The site on this DUF2513 domain-containing protein from Acidobacteriota poses a problem of mixed chemistry. Its helices present a long, nonpolar strip of leucine, valine, isoleucine and alanine, bordered by lysines and glutamates. A binder has to cover the greasy middle while accommodating the charges along its edges.

Target sequence: MDAYHKVLVKIYEITGGKDNVDVDFADLLKKEGFFPSIEDIKSYLSSESWIAETSRVNIVRITHWGVAEAKRSLSNAPDPKTAIEKETRTLVNAAKDLALMAEELSGAPAKDKVKAIEAKLAAIGELVEKVKANL

Starting minibinder, 63 residues: NSLSYSDAKTMEERLEVFYENIKEGAKFAIEVILKSDDEEKRERVGEQLEEFIEENLKKLLAN

Computed backbone of the complex, before any changes:
Amino acid sequence: MDAYHKVLVKIYEITGGKDNVDVDFADLLKKEGFFPSIEDIKSYLSSESWIAETSRVNIVRITHWGVAEAKRSLSNAPDPKTAIEKETRTLVNAAKDLALMAEELSGAPAKDKVKAIEAKLAAIGELVEKVKANL
Amino acid sequence: NSLSYSDAKTMEERLEVFYENIKEGAKFAIEVILKSDDEEKRERVGEQLEEFIEENLKKLLAN
């Protein structure tokens, strides 16, 4: 189990899997011996959407995606939710691609860029339906 | 569409809010960008759409 999953599992244990519990991330990492890596670990867990940062410095909350990943890590069993999480990650990436495409359109408007954005929106719609179907 | 994330109790409902917001936000931004001959306005609208997409992703993935 890598350091990222070790920290995530600890957050899961602290919160009992509830996504409305504040966790002192700095205190946790000091206790676990990972404090020198706090920015790397926080950035990684946030980029995976397993935690959400609050407005308070180093106070975080586990997300429902973080709960699912912590449970998977603890079980070591194949999880039917793996397909849901893959489709959700694909959806997140598609939405980020859409944001980039919008920036490119604004810099140099063109019909082919509009068509690409429209195709991406349709693809995002299909991904939304896939995620819903796997719930 | 008046659905908001605070009214969406299930993940299905949250995904519906997400998609409707992204779709309508993108359509509005495209319309403004294509109609505007003001490069600064086009750039501002593009940045606003990026921020809007990121905010909707945060809300979808948060509680």

The binder lays two helices along the site. Below, residues numbered up to 63 belong to the binder, and all higher numbers to the target. Every structure and change in binding described here is a computational prediction, with no laboratory measurement behind it. Each candidate is made from and compared with the best design so far, called the template.

## Candidate 1: positions 19 and 63

Tyr19 to Leu, with Asn63 to Asp, is predicted to impair binding. Tyr19, in the first helix, lies against target Ile124, Gly125 and Val128 and hydrogen-bonds to the backbone of Leu121. Leucine keeps the packing but has no hydroxyl for that bond. Position 63 makes no lasting contact in either form, so losing the tyrosine is the likelier cause.

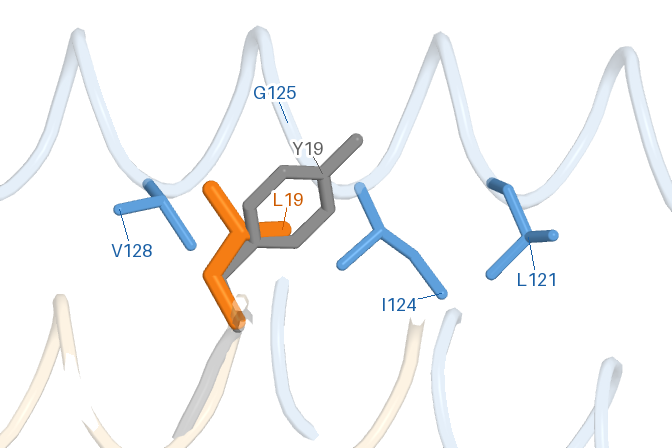
Tyr19 to Leu beside target Leu121, Ile124, Gly125 and Val128, with the old side chain gray, the new one orange and target residues blue. These views use one predicted model apiece and draw its polar contacts as dashes; only those that persist from model to model count as bonds in the text.

## Candidate 2: positions 15 and 50

With Leu15 to Pro and Glu50 to Ser, predicted affinity falls steeply. In the template, Leu15 rests on target Val131 and Lys132, and Glu50 on Ala99. The candidate cannot be placed reliably, so its contacts are unknown. Proline lacks the backbone NH that a helix needs and probably disrupts the first helix, although the mutations are not tested separately.

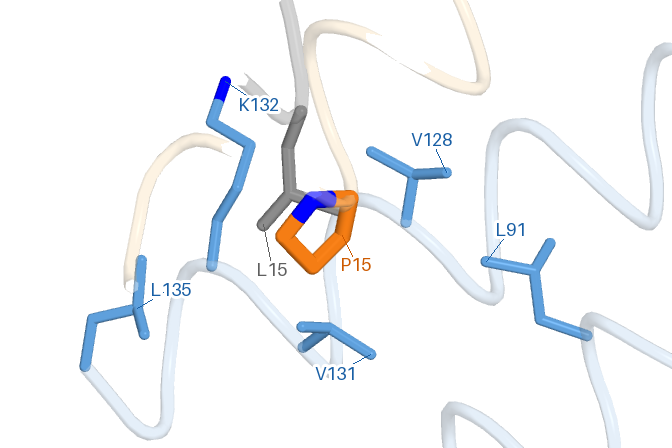
Leu15 to Pro near target Leu91, Val131, Lys132 and Leu135.

## Candidate 3: positions 18 and 23

Computed binding goes down sharply with Phe18 to Ile and Lys23 to Leu. Phe18 originally meets target Leu91, while Lys23 only grazes Leu121. No dependable complex emerges for the candidate. One possibility is that the shorter, branched isoleucine cannot fill the space of the aromatic ring.

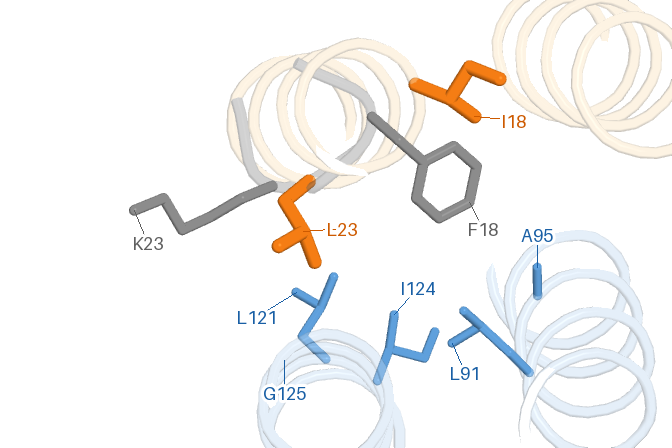
Phe18 to Ile and Lys23 to Leu, with target Leu91, Ala95 and Leu121.

## Candidate 4: positions 30 and 43

Ile30 to Gln and Glu43 to Lys are predicted to impair binding severely. Ile30 sits against target Val114 and Ile117, whereas glutamine leaves Val114 and touches Leu105 and Ile117. Burying a polar amide among these hydrocarbons is probably costly. Position 43 stays at the fringe near Ser106, and a new hydrogen bond from binder Arg42 to the Ser106 backbone does not compensate.

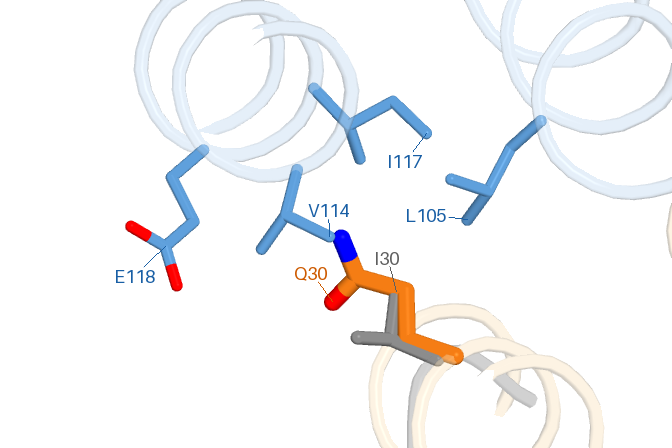
Ile30 to Gln among target Leu105, Val114, Ile117 and Glu118.

## Candidate 5: positions 42 and 50

Arg42 to Val comes with Glu50 to Val, and predicted affinity falls. Both are in the second helix. Val50 keeps the contact with target Ala99 and removes a negative charge beside Glu103, which should be welcome. Val42, however, touches Ser106 in place of Pro109, and binder Ile30 loses Ile117. These losses may outweigh any electrostatic relief.

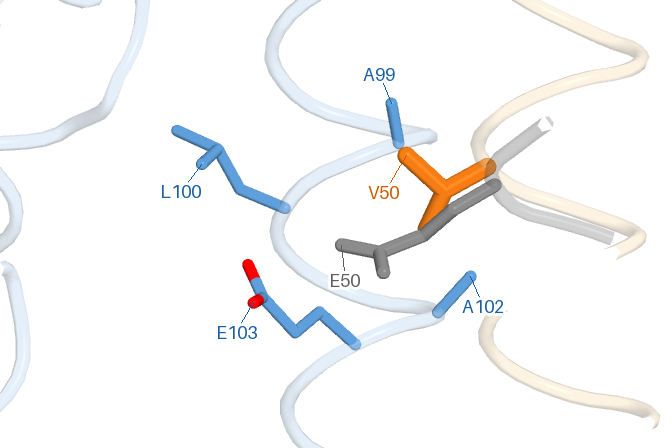
Glu50 to Val beside target Ala99, Leu100, Ala102 and Glu103.

## Candidate 6: positions 12 and 43

With Glu12 to Tyr and Glu43 to Lys, predicted affinity rises. Tyrosine retains the contact with target Lys132 and also reaches Leu135, plausibly covering more nonpolar surface. Lys43, like the glutamate before it, only brushes Ser106, but the charge reversal could act at a distance, so neither mutation can take sole credit. Both enter the template.

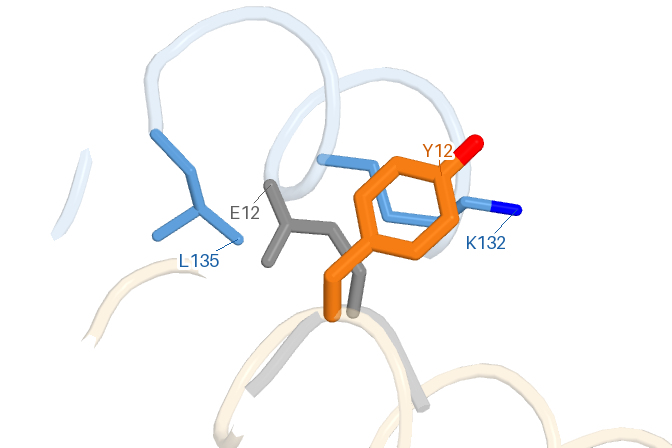
Glu12 to Tyr beside target Lys132 and Leu135.

## Candidate 7: positions 16 and 50

Glu16 to Asp and Glu50 to Arg are predicted to improve binding. Arg50 still rests on target Ala99 and replaces the repulsion from Glu103 with a salt bridge and packing. Asp16 preserves the salt bridge to Lys132, though it sits near the like charge of Glu129. The reversal at position 50 therefore seems the more likely source of the gain. Both mutations are carried forward.

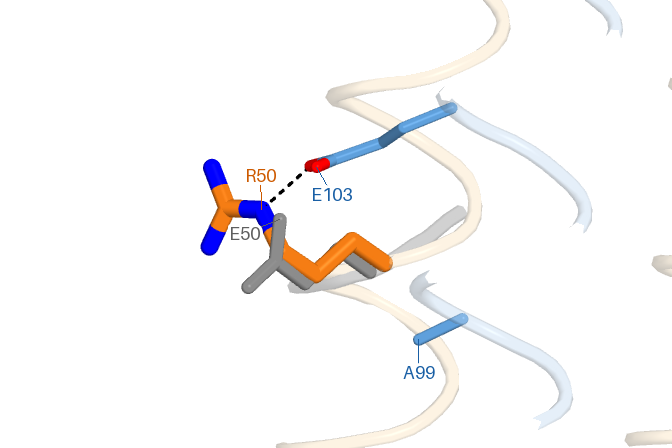
Glu50 to Arg beside target Ala99 and Glu103.

## Candidate 8: positions 19 and 22

Tyr19 to Ala with Ile22 to Met leaves computed binding about level. Alanine gives up the hydrogen bond to target Leu121 and the contacts with Ile124 and Gly125, keeping Val128. Met22 settles against Leu98, which isoleucine scarcely reaches. The gain may offset the loss, and the template stays as it is.

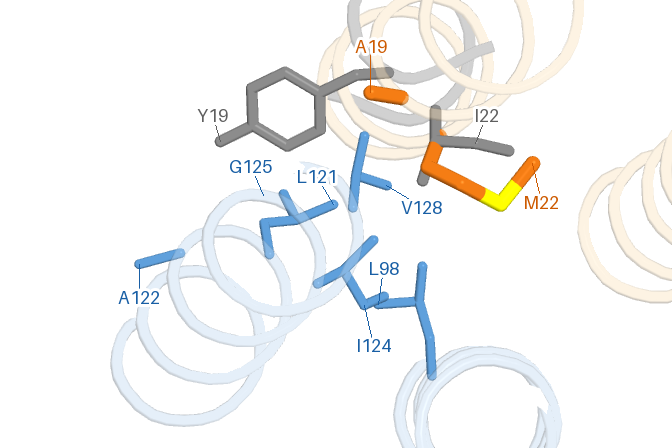
Tyr19 to Ala and Ile22 to Met near target Leu98, Leu121, Ile124 and Val128.

## Candidate 9: positions 12 and 50

Computed binding goes down with Tyr12 to Trp and Arg50 to Lys. Tryptophan touches target Lys132 and Leu135 just as tyrosine does. Lys50 keeps Ala99 but loses both the packing and the salt bridge with Glu103. This suggests that positive charge alone is insufficient, and that arginine's reach and broad guanidinium group matter.

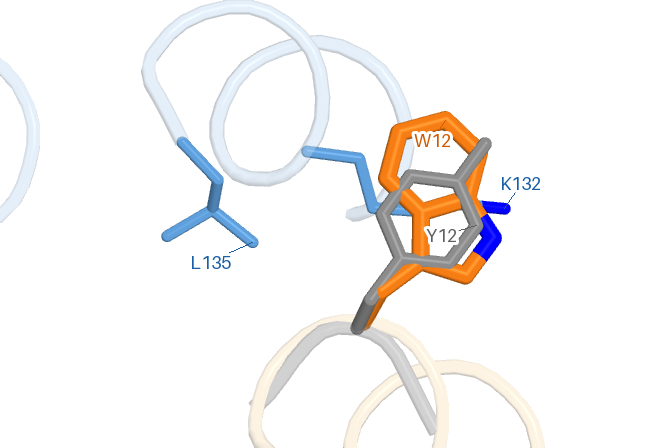
Tyr12 to Trp beside target Lys132 and Leu135, with the old binder overlaid on the new pose.

## Candidate 10: positions 26 and 53

Ala26 to Arg and Ile53 to Leu bring a large fall in predicted affinity. Arg26 stays on target Leu121 and adds a salt bridge to Glu118, while nearby binder residues also gain contact with Leu121. Leu53 holds Leu98 and Ala99 but loses Ala95. These contacts do not explain so large a drop, though crowding where alanine used to fit is a possibility.

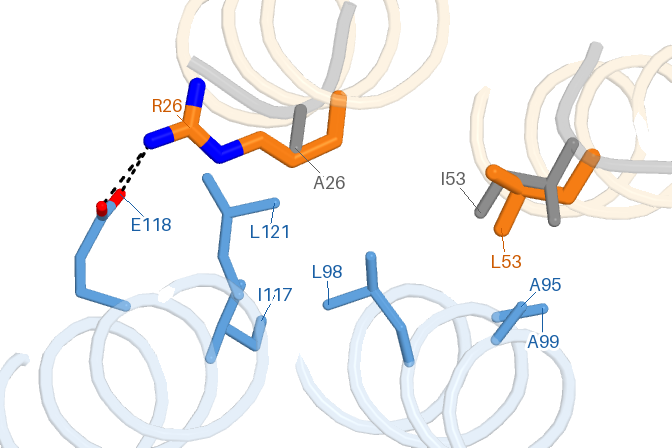
Ala26 to Arg and Ile53 to Leu, with target Ala95, Leu98, Ala99, Glu118 and Leu121.

## Candidate 11: positions 34 and 46

Computed binding goes up with Leu34 to Met and Gly46 to Ala. Leu34 meets only target Val114, while the longer, flexible methionine also reaches Leu105, Pro109 and Ala110. Ala46 sets a methyl group against Glu103, where glycine makes little contact, and may steady the second helix. Together these apparently outweigh the packing lost between Leu49 and Ala102 and between Arg50 and Glu103, whose salt bridge survives. Both mutations join the template.

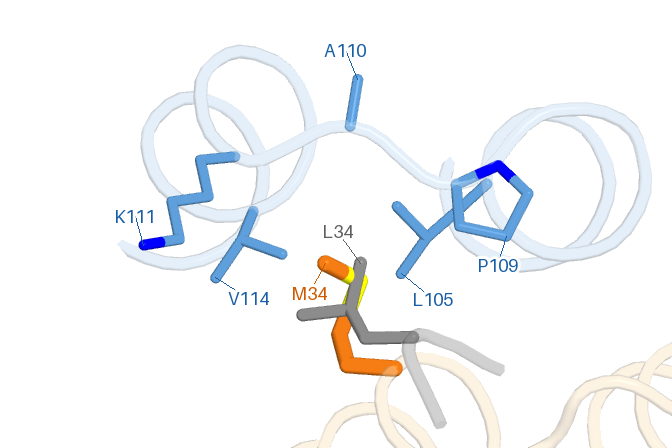
Leu34 to Met among target Leu105, Pro109, Ala110, Lys111 and Val114.

## Candidate 12: positions 50 and 53

Arg50 to Lys with Ile53 to Leu is predicted to impair binding. As before, lysine loses the salt bridge to target Glu103 and leucine loses Ala95. Binder Ala46 also parts from Glu103, while Ile22 gains Ile124. Either mutation could be responsible. The drop is milder than in candidate 10, hinting that Arg26 contributes there.

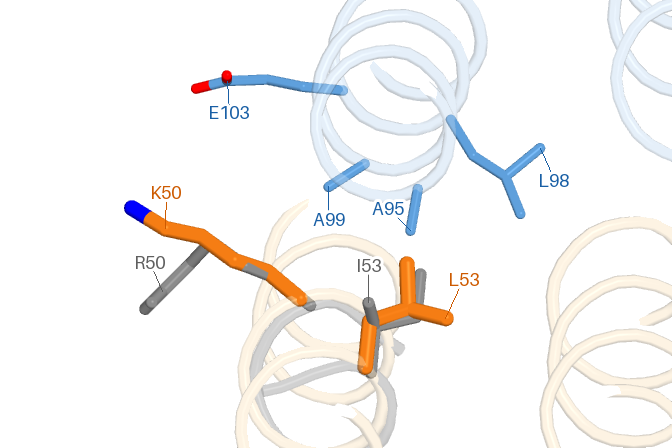
Arg50 to Lys and Ile53 to Leu beside target Ala95, Leu98, Ala99 and Glu103.

## Candidate 13: positions 22 and 42

After Ile22 to Lys and Arg42 to Asn, predicted affinity falls sharply. The template's Arg42 lies along target Ser106 and Pro109 and hydrogen-bonds to the Ser106 backbone, whereas asparagine merely skims Pro109. Lys22 presses a charged side chain against Leu98 and Leu121, which is probably unfavorable too. The binder shifts, forming new contacts near its N terminus while Met11 loses Leu135 and Leu15 loses Val131 and Lys132.

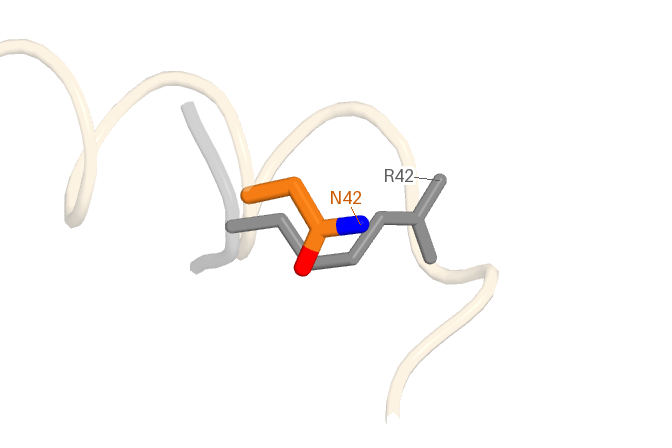
Arg42 to Asn, with the old binder overlaid on the new pose and no target residue near enough to draw.

## Candidate 14: positions 3 and 12

Predicted affinity holds roughly steady with Leu3 to Lys and Tyr12 to Glu. Position 3, in a loop, loses only a glancing contact with target Leu135. The restored Glu12 now touches both Lys132 and Leu135, so an aromatic ring seems unnecessary in this setting, which leaves the source of the gain in candidate 6 uncertain. The template keeps Leu3 and Tyr12.

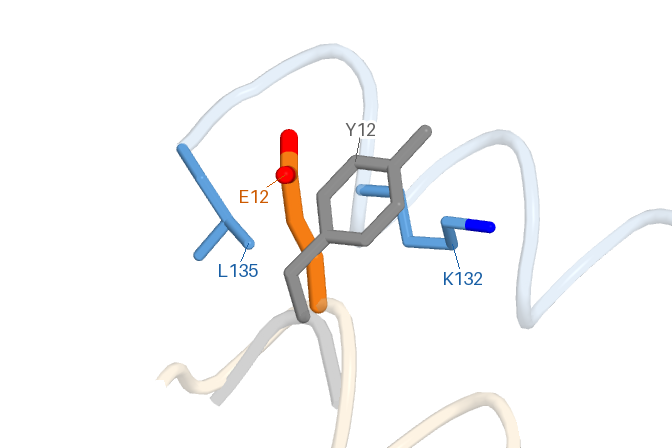
Tyr12 to Glu beside target Lys132 and Leu135.

## Candidate 15: positions 19 and 33

Tyr19 to Phe and Ile33 to Leu make little difference to computed binding. Phenylalanine stays on target Ile124 and Gly125 but loses the hydrogen bond and Val128, which binder Leu15 picks up. Leu33 keeps Leu105 and Ser106 without Pro109, and Met34 trades Leu105 for Lys111. The tyrosine hydroxyl appears dispensable when the ring remains. Neither mutation is kept.

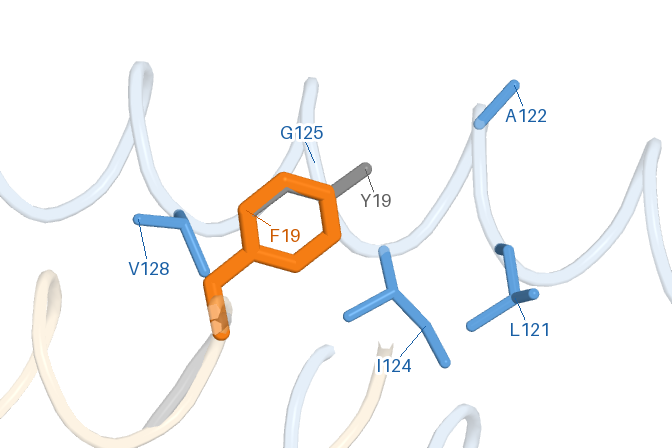
Tyr19 to Phe near target Leu121, Ile124, Gly125 and Val128.

## Candidate 16: positions 3 and 15

Leu3 to Asp and Leu15 to Arg are predicted to impair binding greatly. Asp3 has no stable partner on the target. Arg15 keeps Val131, leaves Lys132, and reaches Leu91 and Thr88, hydrogen-bonding to the latter. Binder Tyr19 meanwhile loses its bond to Leu121. The likely cost is putting a charge into a largely nonpolar spot suited to leucine.

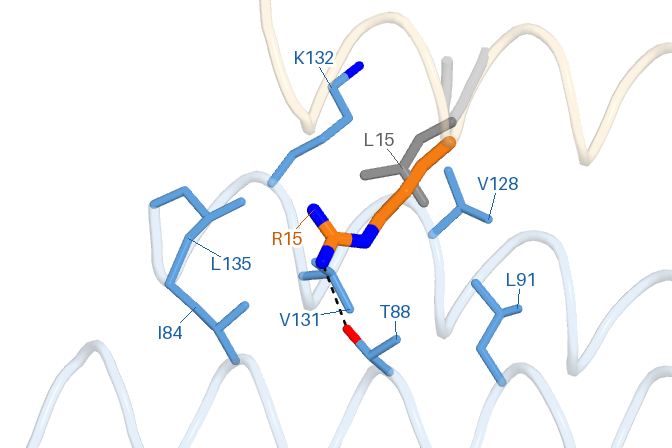
Leu15 to Arg among target Thr88, Leu91, Val131 and Lys132.

## Candidate 17: positions 42 and 49

With Arg42 to Met and Leu49 to Lys, computed binding goes down steeply. The complex is too uncertain for its contacts to be read. Methionine's side chain cannot replace arginine's hydrogen bond to target Ser106. Leu49 hardly meets Ala102 in the template, so any harm from lysine may come through the binder's own fold.

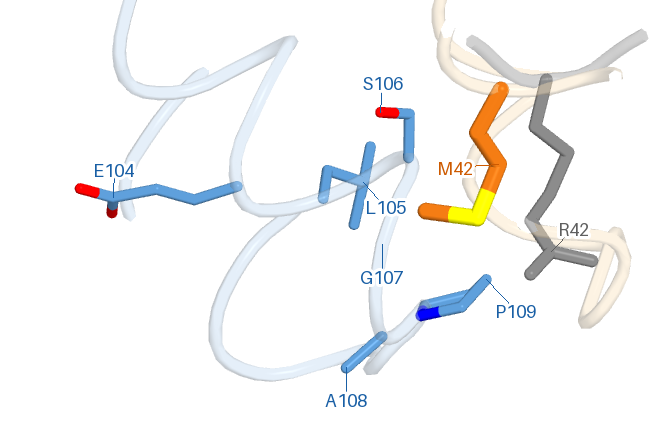
Arg42 to Met near target Leu105, Ser106 and Pro109, with the candidate overlaid on the template's pose.

## Candidate 18: positions 30 and 33

Ile30 to Met and Ile33 to Val leave predicted affinity essentially unchanged. Met30 retains target Val114 and Ile117 and adds Leu105, while Val33 preserves the contacts with Leu105, Ser106 and Pro109. Set beside the glutamine of candidate 4, this suggests that nonpolar character matters more here than exact shape. The template is retained.

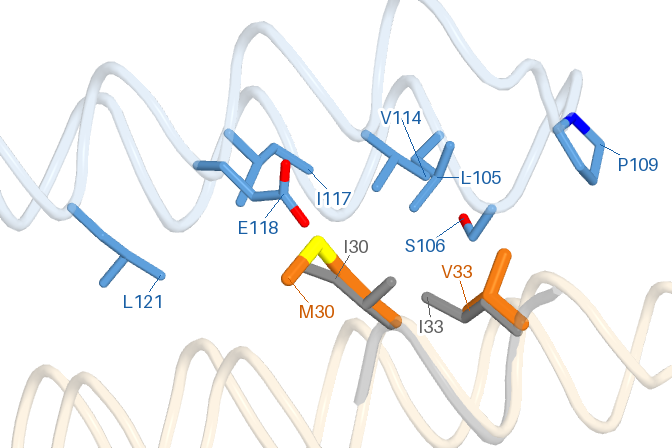
Ile30 to Met and Ile33 to Val near target Leu105, Ser106, Pro109, Val114 and Ile117.

## Candidate 19: positions 16 and 46

Asp16 to Lys is paired with Ala46 to Ile, and predicted affinity falls a long way. Lys16 forfeits the salt bridge to target Lys132 and only brushes Val128. Ile46 extends its contact from Glu103 to Ala102 and Ser106, but the first helix loses packing on Leu91, Lys132 and Leu135 while finding other partners. The charge reversal, the added bulk or both may be responsible.

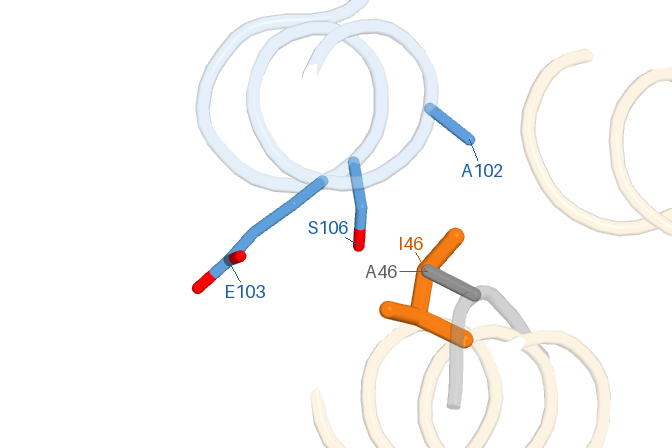
Ala46 to Ile beside target Ala102, Glu103 and Ser106.

## The resulting design

The best design is candidate 11, whose predicted binding is far better than that of the start. It carries Glu12 to Tyr, Glu16 to Asp, Leu34 to Met, Glu43 to Lys, Gly46 to Ala and Glu50 to Arg.

Final sequence: NSLSYSDAKTMYERLDVFYENIKEGAKFAIEVIMKSDDEEKRKRVAEQLREFIEENLKKLLAN

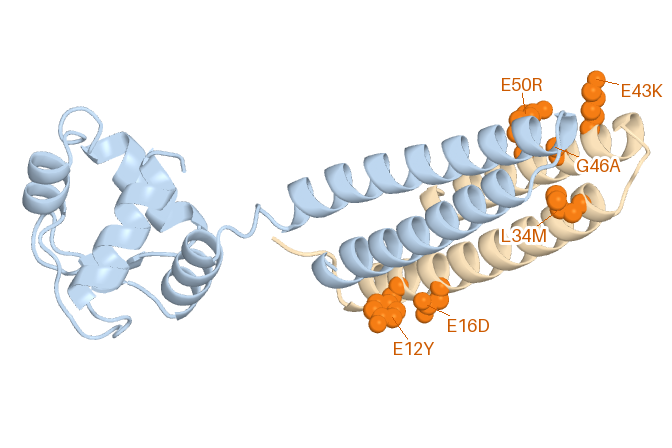
The final complex, with the target pale blue, the binder pale orange and side chains that differ from the start as orange spheres.

## What this target wants

The predictions favor continuous nonpolar cover. On the binder's first helix, Met11, Leu15, Phe18 and Tyr19 cover target Leu91 and the stretch from Ile124 to Leu135. A small Ala26 faces Leu121, and positions 30, 33 and 34 supply hydrophobic side chains around Leu105, Pro109 and Val114, with some freedom of shape at 30 and 33. On the second helix, Ile53, Leu57 and Leu61 follow the surface from Ala99 back to Val92.

At the edges, the favored designs have an acid at 16 for Lys132, arginine at 50 for Glu103, arginine at 42 for the Ser106 backbone, and a small residue at 46. Position 12 accepts tyrosine or glutamate, and 19 tyrosine or phenylalanine.

Because the mutations come in pairs, these individual preferences remain inferences. With that caution, the predictions argue against proline in the first helix, polar or charged side chains at 15, 22, 26, 30 and 49, a positive charge at 16, leucine at 19 or 53, and shorter replacements for Phe18 or either interface arginine.